# Minibinder variants against a Pleurocapsales cupin

The target was a cupin type-2 domain-containing protein from Pleurocapsales.

Target sequence: MEIFKIPTLLDRLPLIDLNRIESEAAAEVRSSFINLGEFDRGTATLIKYAGETPWERHVDGDEFFYLLEGELRVTLLTEDMQEFVLTSGDTCIVPRNVWHRSKADSQVTLLALIASEHGAVSYAEDPRIAI

Starting binder sequence: NKKRKSKYRWALIKFIMFYERGRMTDEEFEKLLDKFDEVFKNIDSEEADEKLEKVAEEFNKLKEERR

Predicted complex (target, then binder):
């Protein structure tokens, strides 16, 4: 069992700006998130980023968000597109099999617990129509 | 363009997370990483979107094999 002291880790986590790519080495990307370990078939990750993710969908389990710093807009693509804003200290469960996307206008620090890494990514405006 | 670079960066992040979680061998990682690097070197070319999609498809197939 390994113990992680998240307040200590926050000071050392570099920012990944998703909207800017000038040059990128795998080593720099590797240092941009912290693998906190595995639980069952899932994993826990600490990441600091800014920008907008593509649409993602996880098929074998839900995803837990705990927003440690910043403001994050989470969009769920249900029958009615639903938008939620998380601020520091907020948590949510992103349901399996629902397309979701996140946007950070400034930097956020997110603790994410993903029950399964299996799923899909879509770069379309509406992933239900693509392919 | 900006959307292509953002797509590349996110795809690379997810790929490296998968490796760091012990989901692929070092050999599998190096082979696919080389393909990511080739996309980046040619990120401004007309073929870059197609190449990125092919690398993403290969990554998805690897994930299916590990399911």
């Amino acid at each position: 069992m390994e113990i992680f002291k998240i307040p200590t880790l926050l000071d050392r986590l570099p920012l990944i700006d998703l909207n800017r790519i000038e040059s990128e080495a795998a080593a720099e990307v590797r240092s941009s998130f912290i693998n906190l370990g595995e639980f069952d078939r899932g994993t826990a990750t600490l990441i600091k980023y800014a920008g907008e993710t593509p649409w993602e969908r996880h098929v074998d389990g839900d995803e837990f968000f705990y927003l440690l710093e910043g403001e994050l807009r989470v969009t769920l693509l249900t029958e009615d597109m639903q938008e939620f804003v998380l601020t520091s200290g907020d948590t949510c469960i992103v349901p399996r099999n629902v397309w979701h996307r996140s946007k950070a206008d400034s930097q956020v620090t997110l603790l994410a617990l993903i029950a399964s890494e299996h799923g899909a990514v879509s770069y379309a405006e509406d992933p239900r129509i693509a392919i | 363009n900006k959307k292509r670079k953002s797509k590349y960066r996110w795809a690379l992040i997810k790929f490296i997370m998968f490796y760091e979680r012990g989901r692929m061998t070092d050999e599998e990682f190096e082979k696919l990483l080389d393909k990511f690097d080739e996309v980046f070197k040619n990120i401004d070319s007309e073929e870059a979107d197609e190449k990125l999609e092919k690398v993403a498809e290969e990554f998805n197939k690897l994930k299916e094999e590990r399911r």

All structures and changes in binding described here were computed predictions, and none was measured experimentally.

## Helix 1 and helix 3 of the binder

For binding to the target, Lys5→Ala + Leu12→His was predicted to be neutral. Binder Ala5 still rested against target Ile21, as the lysine had. Binder Leu12 had lain against target Val29, whereas the more polar histidine only grazed Val29 and Glu24. That looser contact was apparently affordable, and the starting design remained the running best.

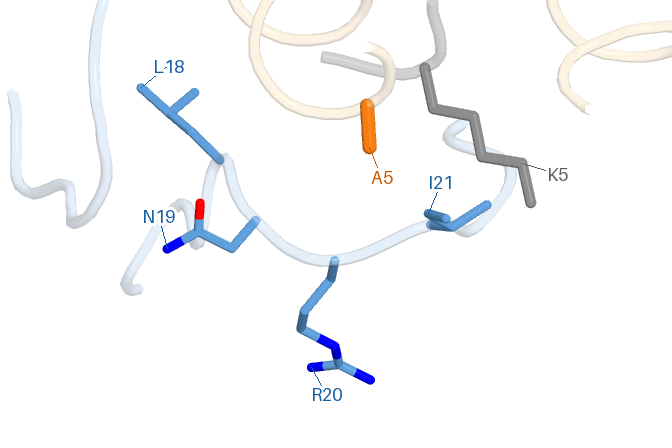
Lys5→Ala near target Asn19 and Ile21, with the old side chain in gray, the new one in orange and target residues in blue. The close-ups each come from a single predicted structure, whose polar contacts are dashed; only those that persist from model to model count as bonds in the text.

What Glu53→Gln produced was essentially unaltered predicted binding. The glutamate, in binder helix 3, had no stable partner, while the glutamine hydrogen-bonded to the backbone of target Tyr123. Elsewhere, target His118 exchanged its contacts with binder Glu64 for a bond to the backbone of binder Lys63. Gains and losses may have cancelled, and the substitution was dropped.

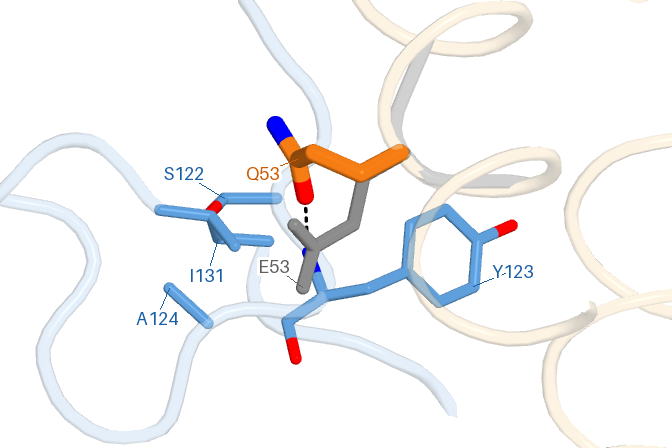
Glu53→Gln beside target Ser122, Tyr123 and Ala124, with the old binder laid onto the new pose.

The Lys9 variant, Arg9→Lys, was predicted to bind more tightly than the running best. This helix 1 lysine kept the arginine's contacts with target Ile16 and Leu18 and its hydrogen bond to the backbone of target Arg20. It added a bond to the backbone of target Asp17 and a salt bridge with target Glu28. A compact ammonium group probably fitted among these oxygens better than a broad, flat guanidinium. Lys9 was carried forward.

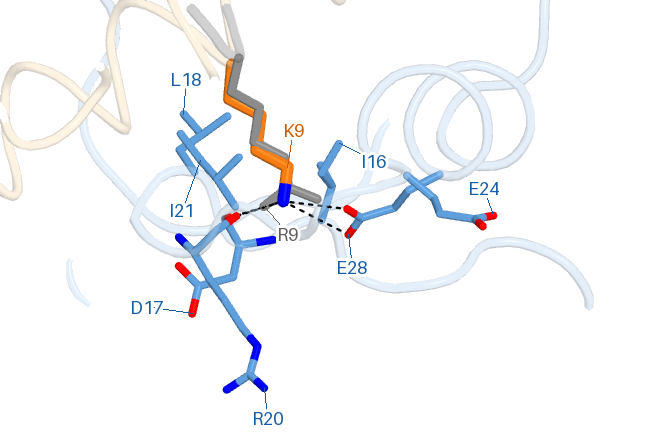
Arg9→Lys among target Ile16, Asp17, Leu18, Arg20 and Glu28.

With Leu52→Tyr + Ala56→Leu, the computed affinity stayed about where it was. Both original helix 3 residues had leaned on target Tyr123. Although the replacements were larger, Tyr52 only skimmed that ring and Leu56 had no lasting target contact. Extra bulk gave no better packing here, and neither substitution was kept.

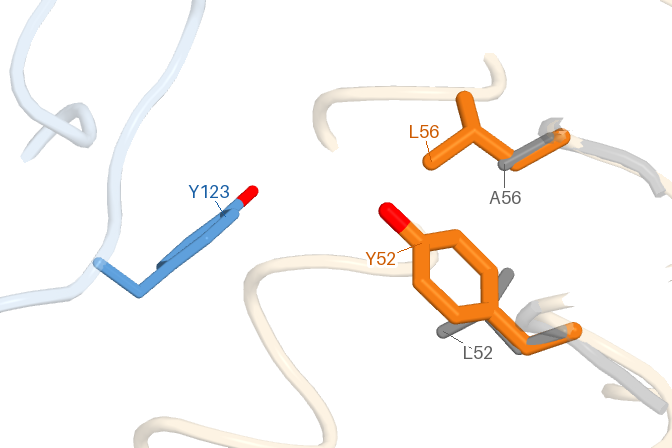
Leu52→Tyr + Ala56→Leu around target Tyr123, with the old binder superimposed on the new pose.

With the running best as the baseline, Lys14→Gln + Ala56→Met left predicted affinity roughly level. The neutral glutamine gave up the salt bridge from binder Lys14 to target Glu56, and the methionine made only marginal contact with target Tyr123, where the alanine had packed. The bridge seemed dispensable, at least in this pairing. The variant was set aside.

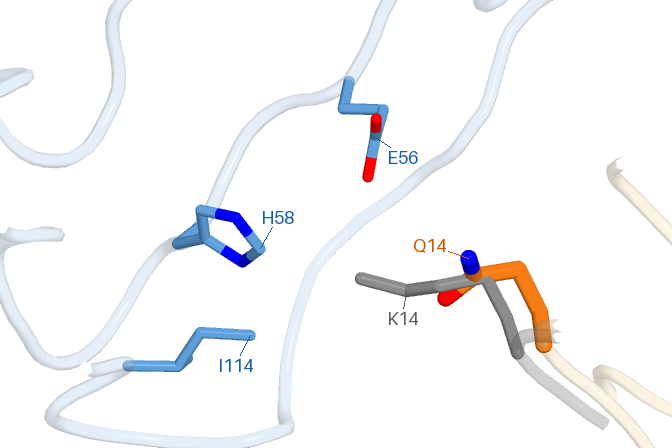
Lys14→Gln facing target Glu56, His58 and Ile114.

## The middle and far end of helix 1

Ile16→Phe on the binder left modelled binding flat against the running best. The ring met the same target residues as the isoleucine: Ala26, Val29, Arg30 and Phe33. This largely nonpolar patch appeared to accept either a branched or an aromatic hydrophobe without rewarding the larger one. Isoleucine was retained.

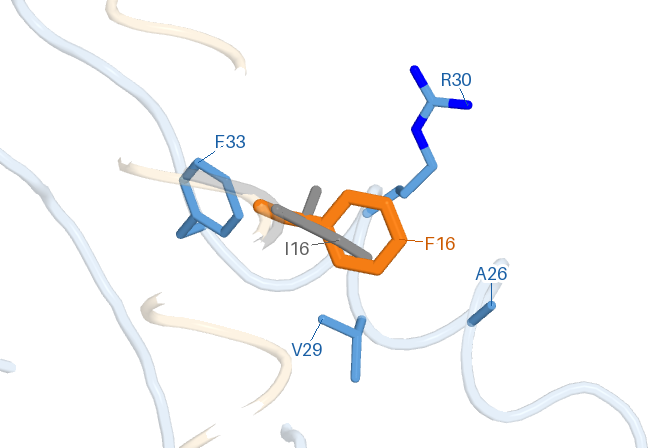
Binder Ile16→Phe against target Ala26, Val29, Arg30 and Phe33.

For predicted binding, Ile13→Val + Lys63→Arg was neutral. Binder Val13, one carbon smaller, held on to target Ile16 and Val29 but no longer reached target Ile47. Binder Lys63 had bonded through its backbone to target His118, while Arg63 bonded to the backbone of target Glu117. Both changes conserved the side chain's character, which may be why they were tolerated. Neither was adopted.

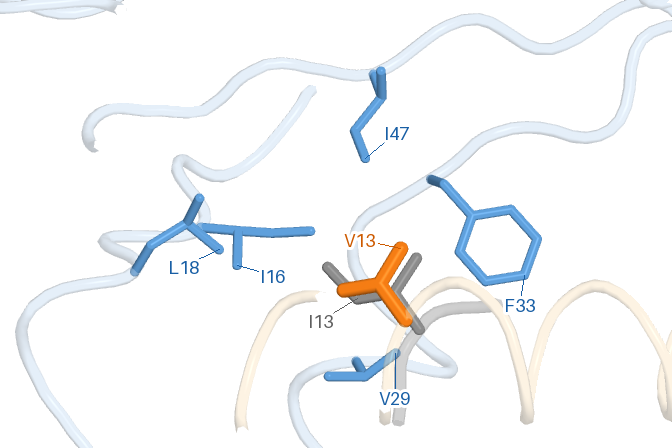
Ile13→Val among target Ile16, Val29, Phe33 and Ile47.

Arg21→Lys produced no clear change in computed binding. Like the arginine, the lysine lay against target Thr43 and formed a salt bridge with target Glu117, so the local charge pairing survived. Nearby, binder Arg23 lost its bridge to target Glu38 at no evident cost. The running best kept Arg21.

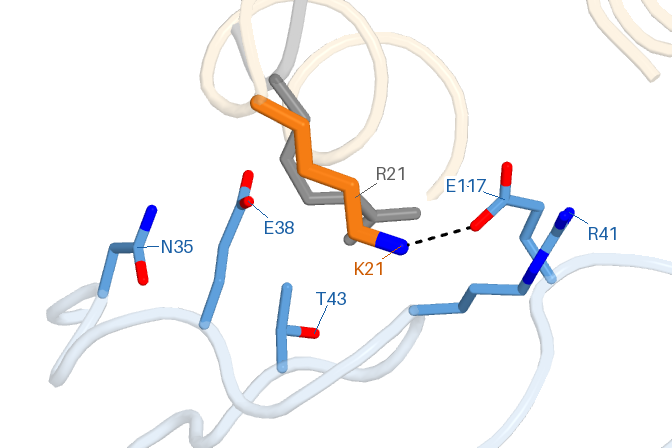
Arg21→Lys near target Glu38, Thr43 and Glu117.

## Around target Ile21 and Tyr123

The Phe40→Glu variant was expected to bind the target more tightly than the running best. The phenylalanine, in binder helix 2, had rested on target Ile21, Glu22 and Ser23. The glutamate kept the Ile21 contact and hydrogen-bonded to the backbone of target Glu24 and Ala25, where a target helix begins. Backbone NH groups in a helix's first turn lack partners within the helix, so the carboxylate probably acted as a cap, which a phenyl ring cannot do. Glu40 joined Lys9 in the running best.

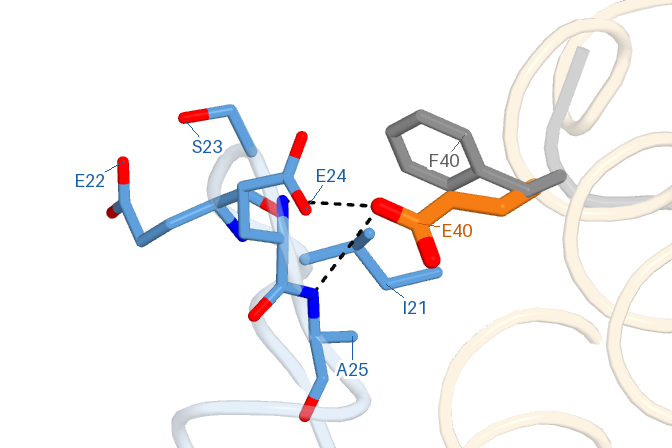
Phe40→Glu beside the target segment from Ile21 to Ala25.

With Asp49→Ile, the binder's predicted affinity rose. The aspartate had made no consistent target contact, and the isoleucine only brushed target Tyr123, too little to explain the gain. Farther along helix 3, binder Lys63 gained a hydrogen bond to the backbone of target Glu117, and binder Glu64 another to target His118. Replacing a charge with a hydrophobe may have helped the whole helix settle. Ile49 was carried forward.

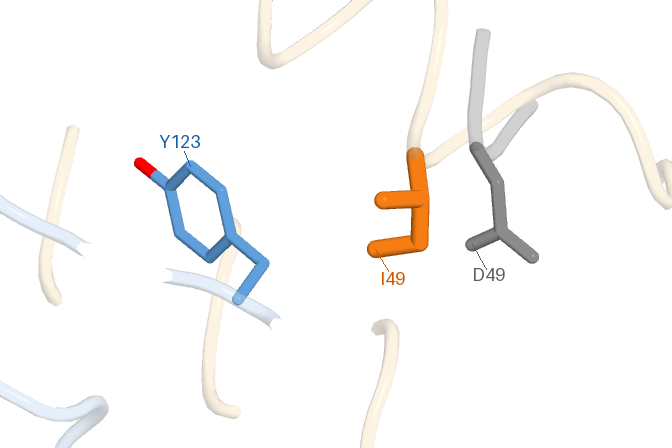
Asp49→Ile next to target Tyr123.

Relative to the running best, Lys2→Val kept modelled affinity at baseline. Both side chains sat against target Asn19, and no other contacts changed. This spot near the binder's N terminus seemed to need neither length nor positive charge. Lys2 stayed.

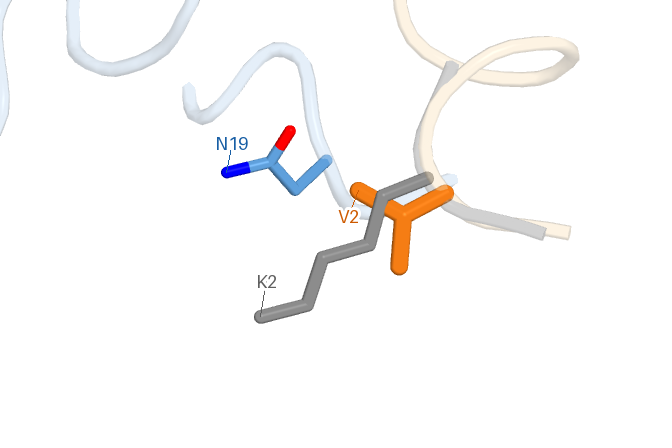
Lys2→Val next to target Asn19.

## Around target Thr43 and Phe33

Arg21→Tyr on the binder gave predicted binding level with the running best. The arginine had by then formed hydrogen bonds to target Thr43 and Thr45 alongside its salt bridge with target Glu117. The tyrosine lay against target Asn35 and Thr43 and preserved the Thr45 bond, but lost the bridge. A positive charge appeared optional here, and the substitution was not taken up.

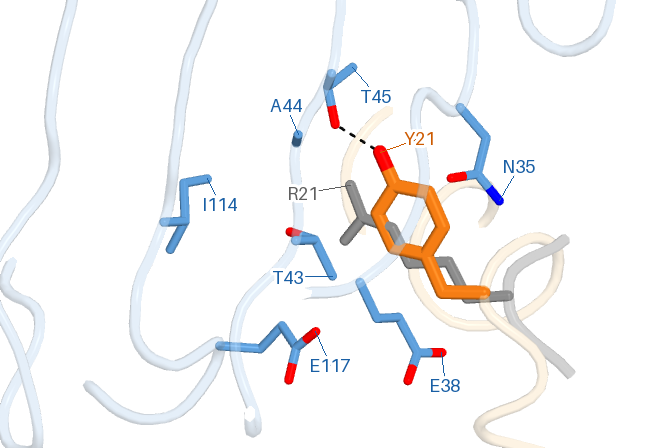
Arg21→Tyr among target Asn35, Thr43, Thr45 and Glu117.

For binding to the target, Arg21→Thr was also computed to be neutral. The short threonine made only faint contact with target Asn35, Glu38 and Thr43. The arginine's hydrogen bonds and salt bridge disappeared, as did the bridge from binder Arg23 to target Glu117. Taken with the lysine and tyrosine variants, this suggested that the polar network added little net stability. Arg21 remained in place.

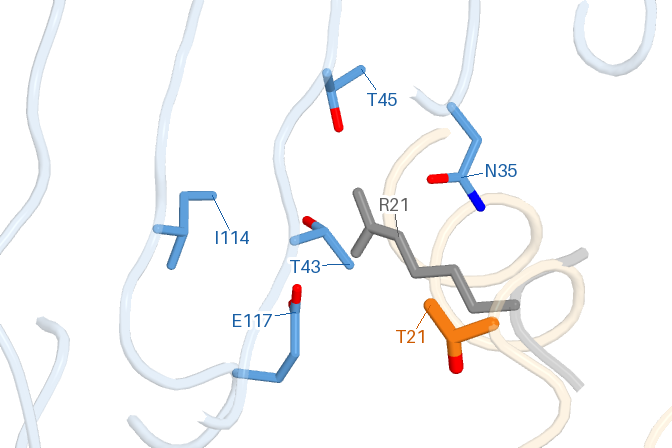
Arg21→Thr near target Asn35, Thr43, Thr45 and Glu117.

What binder Ile16→Phe produced, now alongside Glu40 and Ile49, was again little change in predicted binding. The ring covered target Ala26, Val29, Arg30 and Phe33, just as the isoleucine had, while binder Leu12 lost contact with target Ala26. The repeat supported the idea that added size brought no benefit on this patch, and the running best was unchanged.

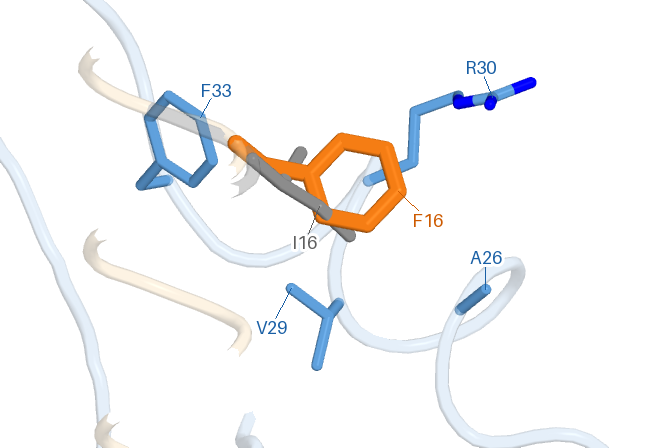
Binder Ile16→Phe with target Ala26, Val29, Arg30 and Phe33 around it.

## Around target Pro54, Val29 and Tyr123

The Lys7→Tyr + Glu20→Asp variant was predicted to bind more tightly than the running best. Binder Lys7 had touched target Tyr123 and bonded to its backbone. The tyrosine lost that bond but spanned target Thr53, Pro54 and Tyr123, a plausible gain because aromatic rings stack well on proline. The shorter Asp20 stayed against target Phe33 and traded a salt bridge with target Arg30 for a hydrogen bond to target Asn35. Neither substitution was tested alone, so the credit could not be divided. Both were kept.

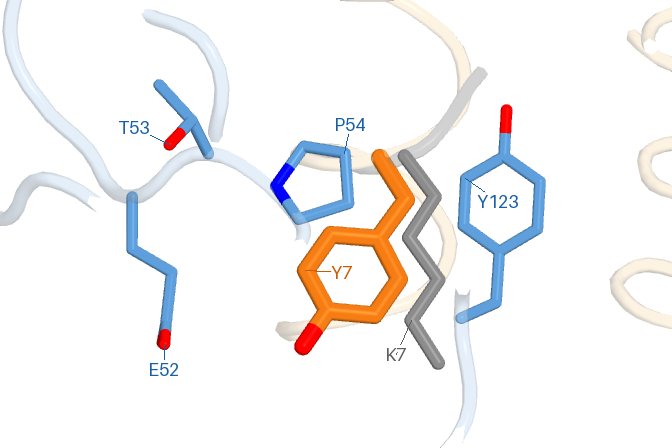
Lys7→Tyr among target Glu52, Thr53, Pro54 and Tyr123.

With Leu12→Gln + Ile13→Gly, modelled affinity fell sharply. Binder Leu12 had covered target Ala25, Ala26 and Val29, and binder Ile13 had nestled among target Ile16, Val29 and Ile47. Their replacements made only glancing contacts, and the backbone hydrogen bond between binder Ser6 and target Leu18 was also lost. Stripping this hydrophobic surface probably loosened helix 1, and glycine may have destabilized the helix itself. The separate effects were unknown, and the pair was rejected.

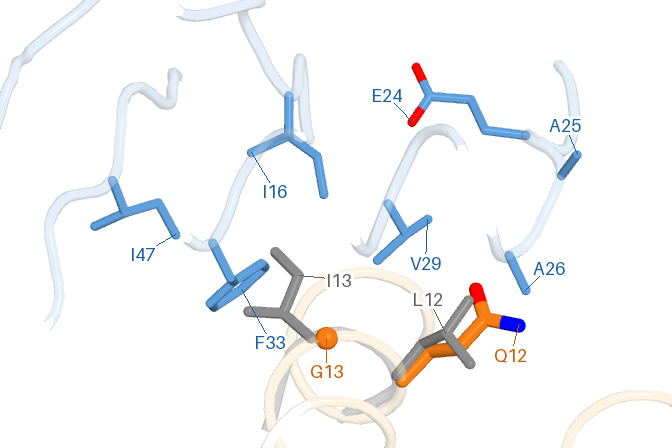
Leu12→Gln + Ile13→Gly opposite target Ile16, Ala25, Ala26, Val29 and Ile47.

With the running best as the baseline, Leu52→Met lowered predicted affinity. Both residues lay against target Tyr123, so the direct contact did not explain the drop. Elsewhere, binder Glu53 lost touch with that tyrosine, binder Lys63 switched partners, and binder Lys3 came near the like charge of target Arg101. The more flexible methionine may have seated helix 3 less well. Leu52 was retained.

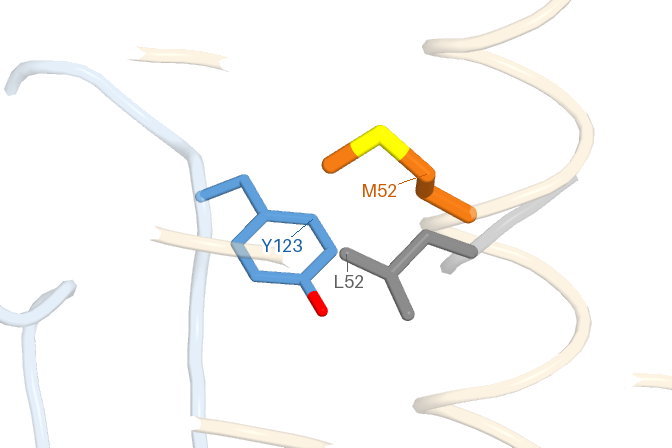
Leu52→Met against target Tyr123.

Trp10→Arg on the binder left computed binding about even with the running best. The tryptophan had contacted target Leu18, Tyr49, Thr53 and Pro54 and hydrogen-bonded to target Glu56. The arginine kept the Thr53 and Pro54 contacts and formed a salt bridge with Glu56, which may have offset the lost packing. Trp10 stayed.

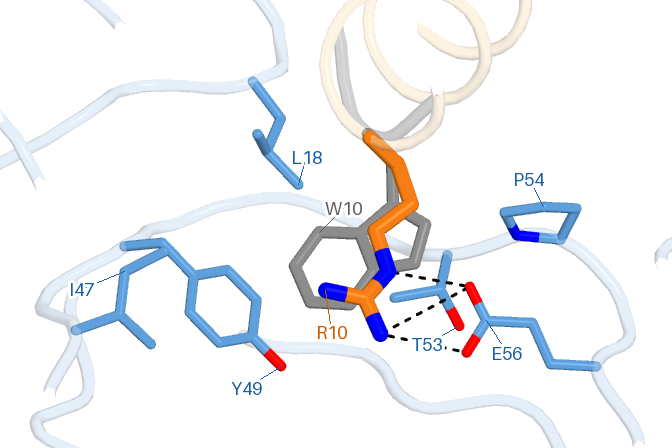
Trp10→Arg among target Leu18, Tyr49, Thr53, Pro54 and Glu56.

## The whole interface

The best design overall carried Lys7→Tyr + Arg9→Lys + Glu20→Asp + Phe40→Glu + Asp49→Ile. Its predicted binding was far better than that of the starting design, and its interface was modelled with confidence.

Final binder sequence: NKKRKSYYKWALIKFIMFYDRGRMTDEEFEKLLDKFDEVEKNIDSEEAIEKLEKVAEEFNKLKEERR

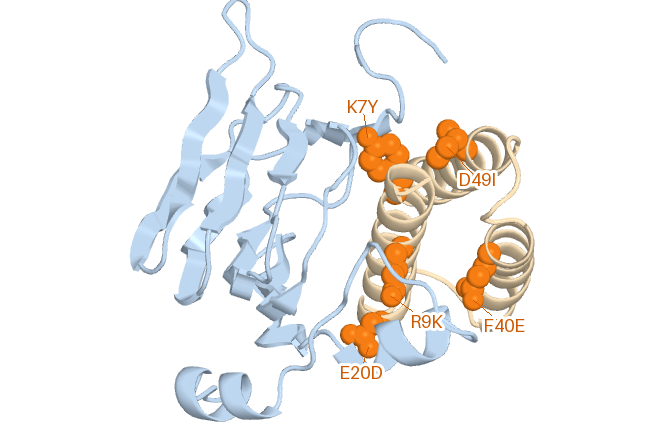
The final complex, with the target in pale blue, the binder in pale orange and the side chains that differ from the start as orange spheres.

The predictions favored a hydrophobic face on binder helix 1, with Leu12, Ile13 and Ile16 gathered around target Val29. They also favored polar groups matched to the target's exposed backbone: lysine at binder position 9, reaching target Asp17 and Arg20 as well as the Glu28 side chain, and glutamate at position 40, reaching target Glu24 and Ala25. Beside target Tyr123, binder position 49 did better as isoleucine than as aspartate, and position 52 better as leucine than as methionine. Binder Tyr7, against target Pro54, and binder Asp20, beside target Asn35, were favored as a pair.

Binder positions 2, 10 and 21 accepted quite different side chains, and added bulk at 16 or 56 brought no predicted gain in the variants tried. The changes to avoid, according to the predictions, were methionine at 52 and, above all, the joint loss of the hydrophobic side chains at 12 and 13.